The target was a ferroxidase from Kickxellaceae, or possibly one domain of it: MAVTRSQKYRMIELDEIKYEKLSSQALESLTEYLEDLGDQMVDNEEFDIEYSQGVLTLRTGNAGAGVYVLNKQPPNKQIWLSSPISGPERYDYDASHDAWFCRHTDQSLGQLLKSELTEIFGQDIEIPIN

The starting design was a helical minibinder of 63 residues: MLENFTEEDKELLKKFLELLRKNRGESEEEMFKAVTEFLAEIDDDEFVKKLWRIFKKILKKRQ

Backbone model:
């Protein structure tokens, strides 16, 4: 098959069930990590994580950066990020990299969150998704 | 500096400002969700970023 790798990428488009599984895994993993991070923080009582009905909300608290919102976008099979720093971005799943990518920046959701949260909290942040 | 808005863009801006006005009494989180849902339907990323900047200015003024 002369164009197998290119067709493989296009043929690995998510159906609703696979999208729901992958997007839920991403947001649940992120939520779990951020909850653990919050439990280890000192003097940041306003730090708060909520995940409900496909919407993850992160209040950065005393760090002062504001509120992050990530939500599933099932019709487009995307994850949408509203960052108080960099603004809104939308991410598509790329199976070859096991990552949620923004095509405009070639940056994954994991890379963006690691970069911004490390800056906000002044410590190494190891985001559990790519 | 003035933006090059089409008539369609001006109508979307009007609807966006109305959304913000209707949600003025809601929590910040509820406003973020409403704004995110509205912006997600717009396929012009640069226009979305402009609307987001308007939203941030209005949040700052809520005091």
């Amino acid at each position: 098959m002369a164009v197998t790798r290119s067709q493989k990428y296009r043929m690995i488009e998510l159906d609703e069930i696979k999208y729901e599984k992958l997007s839920s895994q991403a947001l649940e993993s992120l939520t779990e990590y951020l909850e653990d991070l919050g439990d280890q923080m000192v003097d940041n009582e306003e730090f708060d994580i909520e995940y409900s009905q496909g919407v993850l909300t992160l209040r950065t608290g005393n760090a002062g950066a504001g509120v992050y919102v990530l939500n599933k976008q099932p019709p487009n099979k995307q994850i949408w990020l509203s960052s108080p720093i960099s603004g809104p971005e939308r991410y598509d799943y790329d199976a070859s990299h096991d990552a949620w990518f923004c095509r405009h920046t070639d940056q994954s959701l994991g890379q963006l969150l690691k970069s911004e949260l490390t800056e906000i909290f002044g410590q190494d942040i190891e985001i559990p998704i790519n | 500096m003035l933006e090059n808005f089409t008539e369609e863009d001006k109508e979307l801006l009007k609807k966006f400002l109305e959304l913000l006005r209707k949600n003025r009494g809601e929590s910040e989180e509820e406003m973020f969700k409403a704004v995110t849902e509205f912006l997600a339907e717009i396929d012009d990323d640069e226009f979305v970023k402009k609307l987001w900047r308007i939203f941030k200015k209005i949040l700052k003024k809520r005091q």

The site lay across the target's β-strands, where V55, V67, V69 and W80 offered nonpolar surface among the polar T57, R59, N71, Q73 and S82. It also included the target's loop around P84 and the following strand, with P88, E89 and R90.

All structures and binding effects described here came from computation, not experiment. Each variant was built on and compared with the best design so far, called the template.

## Variant 1: K49V, K56V

Replacing two helix 3 lysines with valine was expected to reduce affinity. Neither this variant nor the starting design could be placed reliably on the target, so contacts could not explain the result.

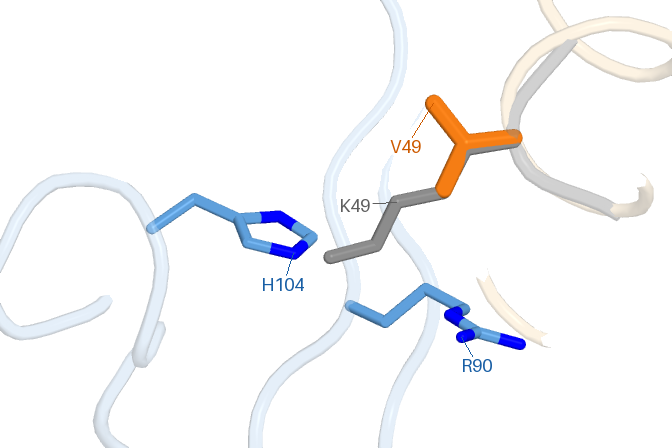
K49V near target R90 and H104, with the old binder overlaid on the new pose, the old side chain gray, the new one orange and target residues blue. Throughout, dashed lines are the polar contacts of just the one model drawn; the text counts only contacts that most of the models share.

## Variant 2: K33L, A40S

These helix 2 substitutions were expected to enhance affinity and were carried forward. The binder now had a credible position, with S40 against target W80 and L33 grazing target T57 and V69. Either substitution could have helped seat the helix on the strands.

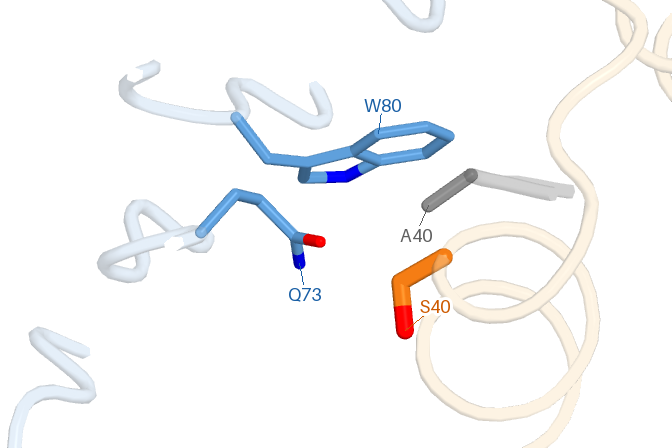
A40S beside target Q73 and W80.

## Variant 3: E29S, F32L

Predicted affinity hardly moved with this helix 2 pair, and the template stayed. S29 replaced a salt bridge to target R59 with a hydrogen bond, while L32 kept the packing on target V67 and V69 but lost target S82. Apparently neither the charge nor the ring was essential here.

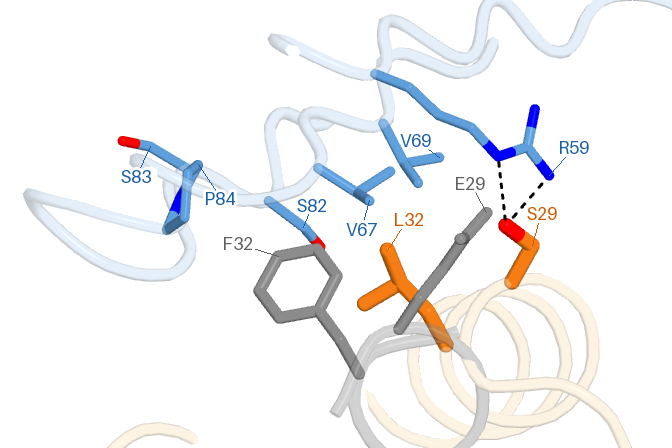
F32L and E29S with target R59, V67, V69 and S82.

## Variant 4: T36K, S40T

Reduced affinity was expected from T36K with S40T, both in helix 2. K36 still met target V69 but lost threonine's hydrogen bond to target S82. T40 stayed against target W80, although binder L39 lost its contact there. A long, charged lysine may have fitted poorly where a short hydroxyl side chain had served.

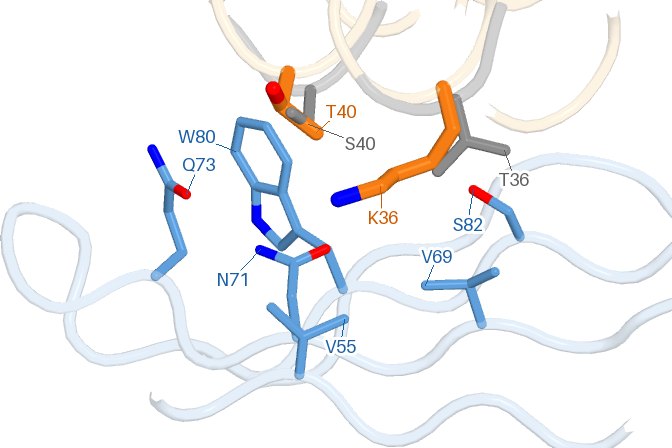
T36K and S40T facing target V69, W80 and S82.

## Variant 5: I42D, W52V

Together, I42D and W52V were expected to reduce affinity. In the template, the backbone of loop residue I42 hydrogen-bonded to target R90, and W52 in helix 3 lay against target G87 and P88. The variant had no dependable placement, perhaps because valine could not cover that surface as a broad ring did.

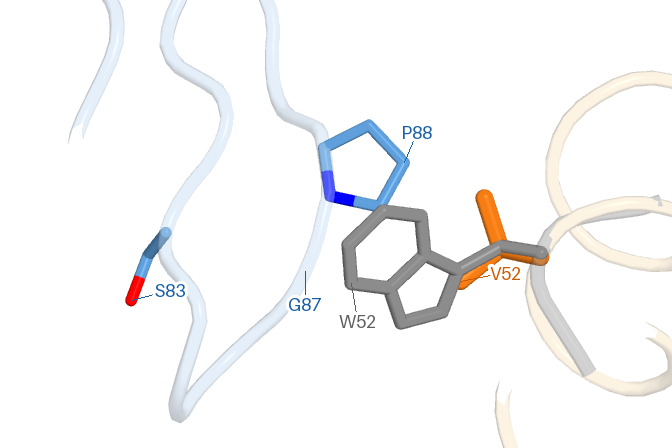
W52V near target S83, G87 and P88, with the variant overlaid on the template's pose.

## Variant 6: E29T, F32Y

This second pairing at positions 29 and 32 was expected to enhance affinity, and it became the template. T29 gave up the salt bridge to target R59 and rested on target T57. Y32 kept target V67 and exchanged target V69 and S82 for P84, while binder E28 and L33 gained packing. Aromatic rings sit well against proline, which may have contributed.

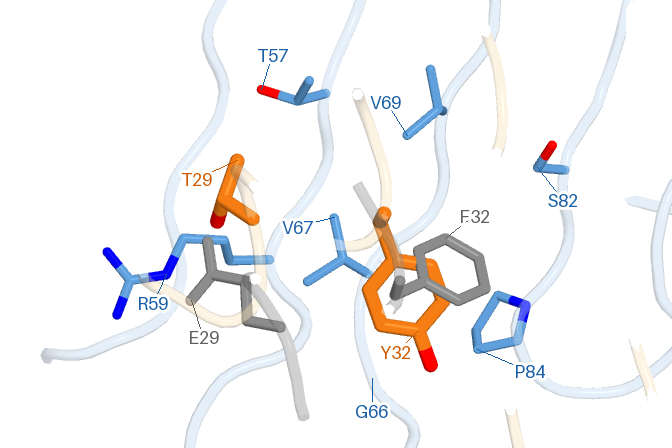
F32Y and E29T among target T57, R59, V67 and P84.

## Variant 7: I42Q, W52Y

A large reduction in affinity was expected from I42Q with W52Y. Q42 preserved the backbone bond to target R90. Y52 hydrogen-bonded to target S82 but lost tryptophan's contacts with target S83 and G87. The binder shifted, and its Y32 left target V67 and P84, suggesting that the larger ring had helped hold the whole arrangement.

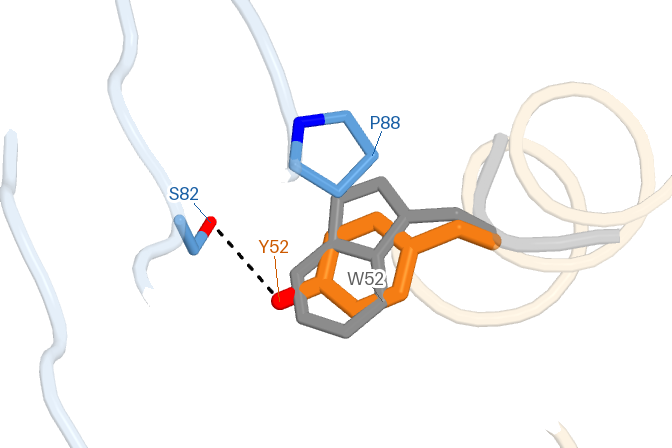
W52Y by target S82 and P88, with the old binder overlaid on the new pose.

## Variant 8: L13H, E18R

These helix 1 substitutions were expected to reduce affinity sharply. Neither original residue touched the target consistently, yet the variant could not be positioned reliably. Contacts did not explain this, though losing the leucine might have disturbed the binder's own fold.

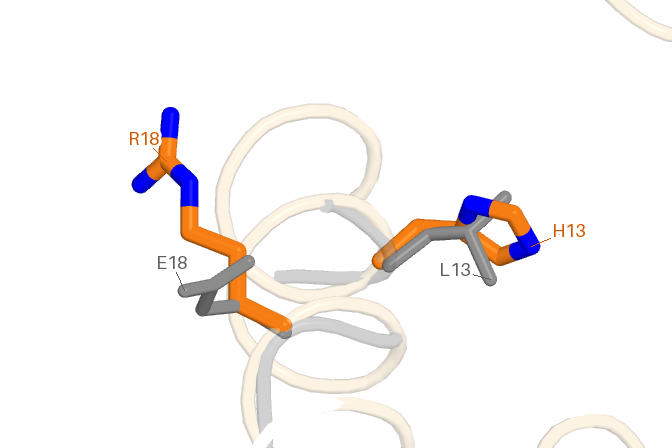
L13H and E18R overlaid on the template's pose, with no target residue near enough to draw.

## Variant 9: S40K, D43W, K56F

With these three substitutions, expected affinity fell steeply, and the binding position became uncertain. In the template, S40 hydrogen-bonded to target Q73 and packed against target W80, loop residue D43 brushed target R90, and K56 bonded to the backbone of target P84. Phenylalanine could not supply that last bond, and lysine may have been too long for position 40.

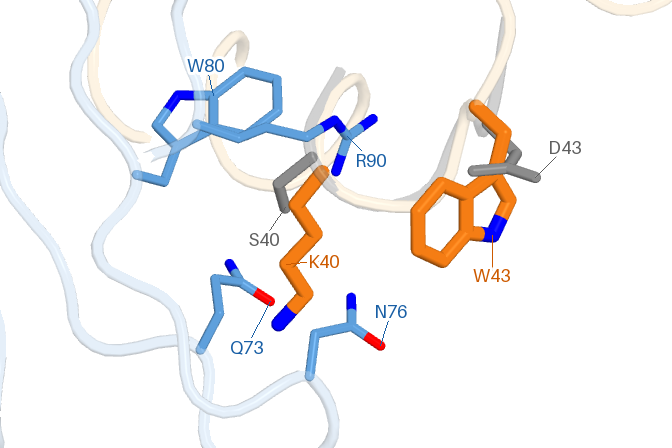
S40K and D43W overlaid on the template's pose, near target Q73, W80 and R90.

## Variant 10: T36S, E37L, D43N

This combination was expected to enhance affinity greatly, and all three substitutions were kept. S36 retained the packing on target V69 and the hydrogen bond to target S82, adding another to target W80. Next along helix 2, L37 lay against target N71, whereas glutamate had made no lasting contact. N43 had no regular partner, but the backbone of binder S40 gained a bond to target R90. The smaller serine and new leucine may have let the helix fit more closely, though their effects were not separated.

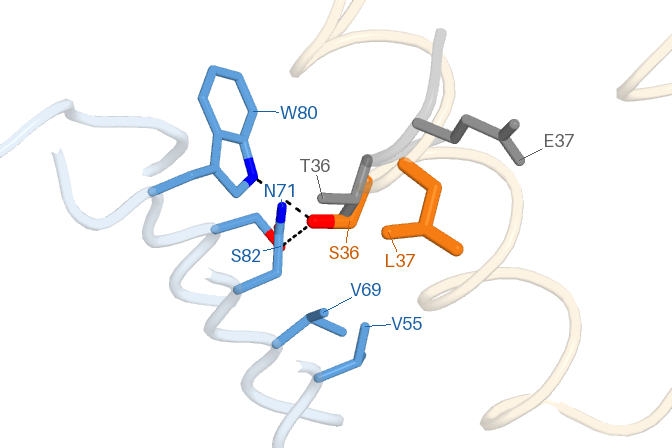
T36S and E37L against target V69, N71, W80 and S82.

## Variant 11: Y32F, S40F, W52M

Changing these three interface residues was expected to reduce affinity severely, and left no convincing placement. S40F put a bulky ring where serine had bonded to target Q73, W52M removed the ring spanning target S82, S83, G87 and P88, and Y32F removed a hydroxyl. Since earlier templates had accommodated F32, the other two were likelier causes.

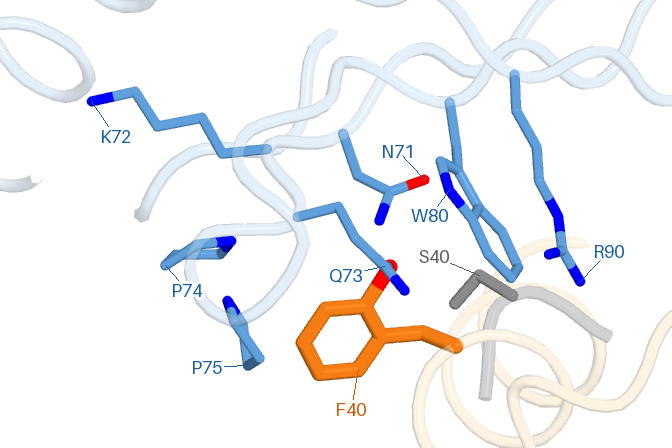
S40F surrounded by target N71, Q73, W80 and R90.

## Variant 12: M31A, E41A

Two alanines in helix 2 were expected to reduce affinity. Position 31 made no persistent target contact, A41 lost glutamate's faint touch on target R90, and binder Y32 lost target G66. Weaker attraction to the arginine or looser packing within the binder could have been responsible.

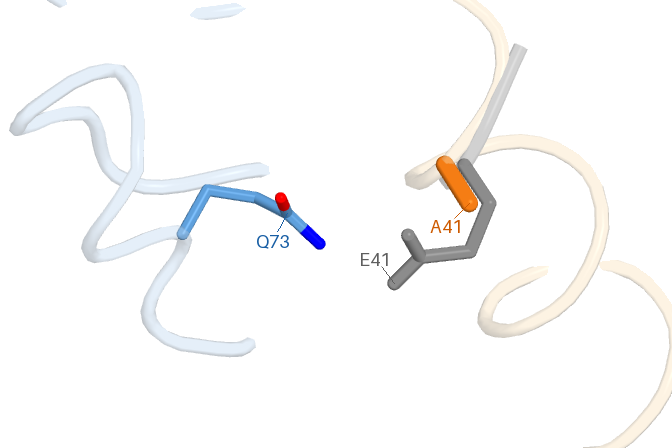
E41A next to target Q73.

## Variant 13: E26K, K49R

Little change in affinity was expected from E26K with K49R, so the template stood. Loop position 26 stayed out of the interface. Where lysine had only grazed target E89, R49 formed a salt bridge, and it also bonded to the backbone of target S86 and P88. The cost of taking these polar groups out of water may have offset the new bonds.

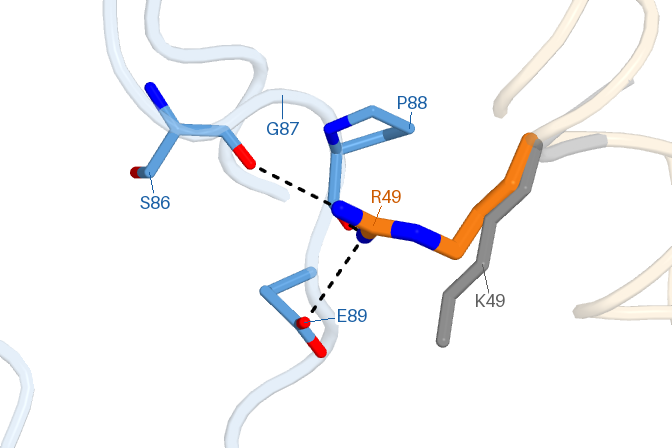
K49R alongside target S86, P88 and E89.

## Variant 14: L12I, L33K, L59I

Replacing three leucines left expected affinity about level, and none of the substitutions was kept. Binder positions 12 and 59, in helices 1 and 3, did not engage the target. K33 rested on target V55 and T57, presumably through its hydrocarbon stem, while binder T29 lost target V67.

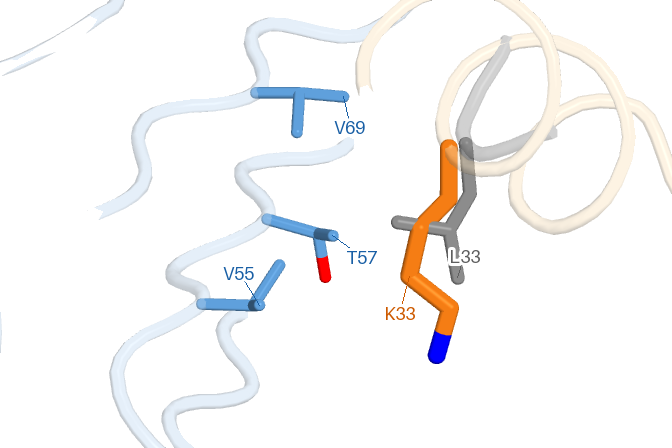
L33K over target V55, T57 and V69.

## Variant 15: K22E, L33K

Pairing L33K with K22E was likewise expected to leave affinity much the same, and the template remained. Position 22 in helix 1 had no stable target partner, and K33 again met target V55 and T57. Binder T29 moved from target V67 to T57, and binder E30 approached the like-charged target E50, without an evident net cost.

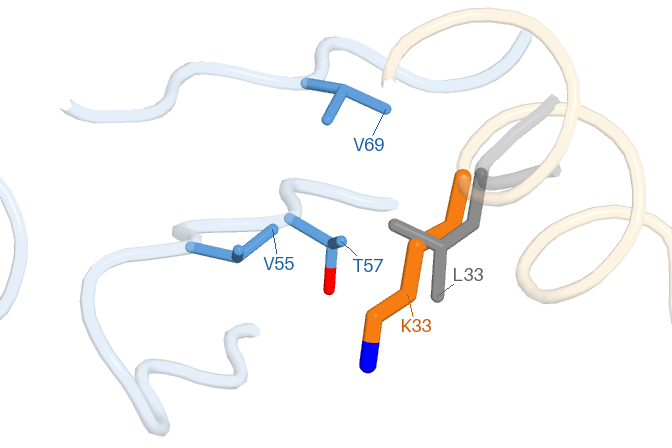
L33K with target V55, T57 and V69.

## Variant 16: L33K, K49R

Combined, L33K and K49R had no clear effect on predicted affinity and were not adopted. Both repeated their earlier contacts, R49 also packed against target P88, and binder T29 again lost target V67. Since restoring K33 repeatedly seemed harmless, A40S may have mattered more in variant 2, although the background had since changed.

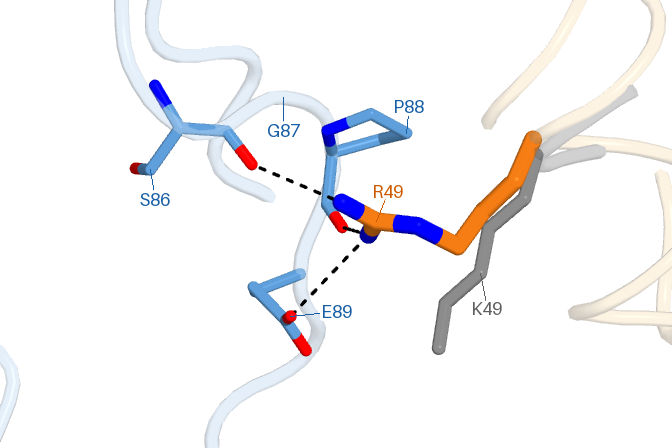
K49R near target S86, G87, P88 and E89.

## Variant 17: E41A, I42V, K50Y

This trio was expected to reduce affinity. V42 kept the backbone bond to target R90, and position 50 in helix 3 remained outside the interface. As in variant 12, A41 lost a light contact with target R90. The repetition hinted that E41 was useful, but E41A was never tested alone.

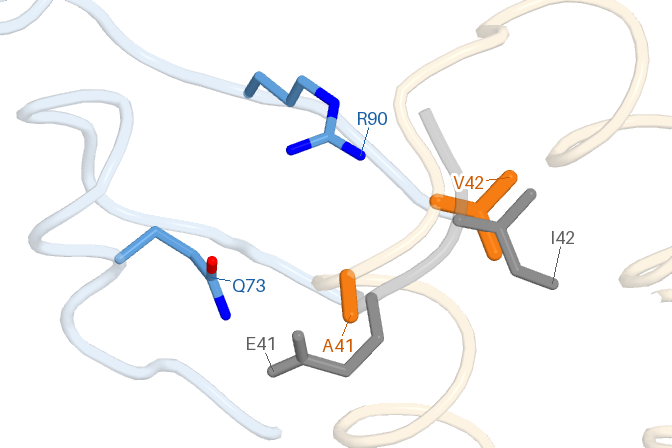
I42V and E41A beside target Q73 and R90.

## The best design and its lessons

Variant 10 was the best overall, with far higher predicted affinity than the start. It carried E29T, F32Y, K33L, T36S, E37L, A40S and D43N: MLENFTEEDKELLKKFLELLRKNRGESETEMYLAVSLFLSEINDDEFVKKLWRIFKKILKKRQ

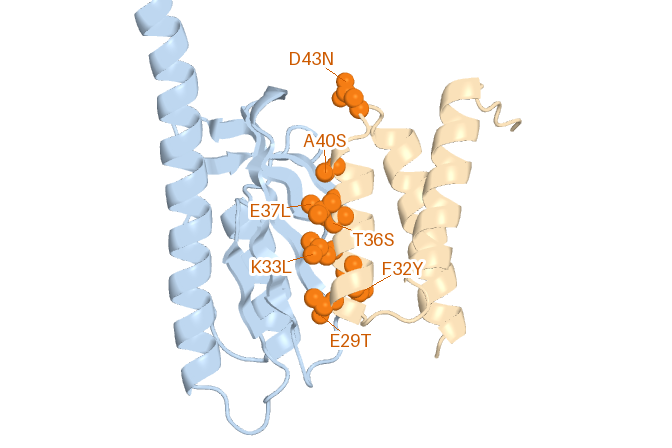
The whole final complex, with the target pale blue, the binder pale orange and side chains that differ from the start as orange spheres.

The predictions favored a helix 2 with small hydroxyl side chains at its center: S36 bonding to target W80 and S82, and S40 to target Q73. Larger side chains packed around them, with Y32 on target G66, V67 and P84, L37 on target N71, and L39 on target W80. T29 bonded to target R59, and the binder backbone at 40 and 42 held target R90. Helix 3 supplied the broad W52 ring over target G87 and P88, supported by V48 on target P88 and by hydrogen bonds from D45 to target H104 and from K56 to target P84.

Although substitutions always came in groups, the predictions argued against long or bulky residues at binder positions 36 and 40, smaller replacements for W52, and removal of E41 or K56. They also suggested care with nonpolar residues outside the interface, such as L13 and M31, and gave no clear reward for extra contacts at positions 33 and 49.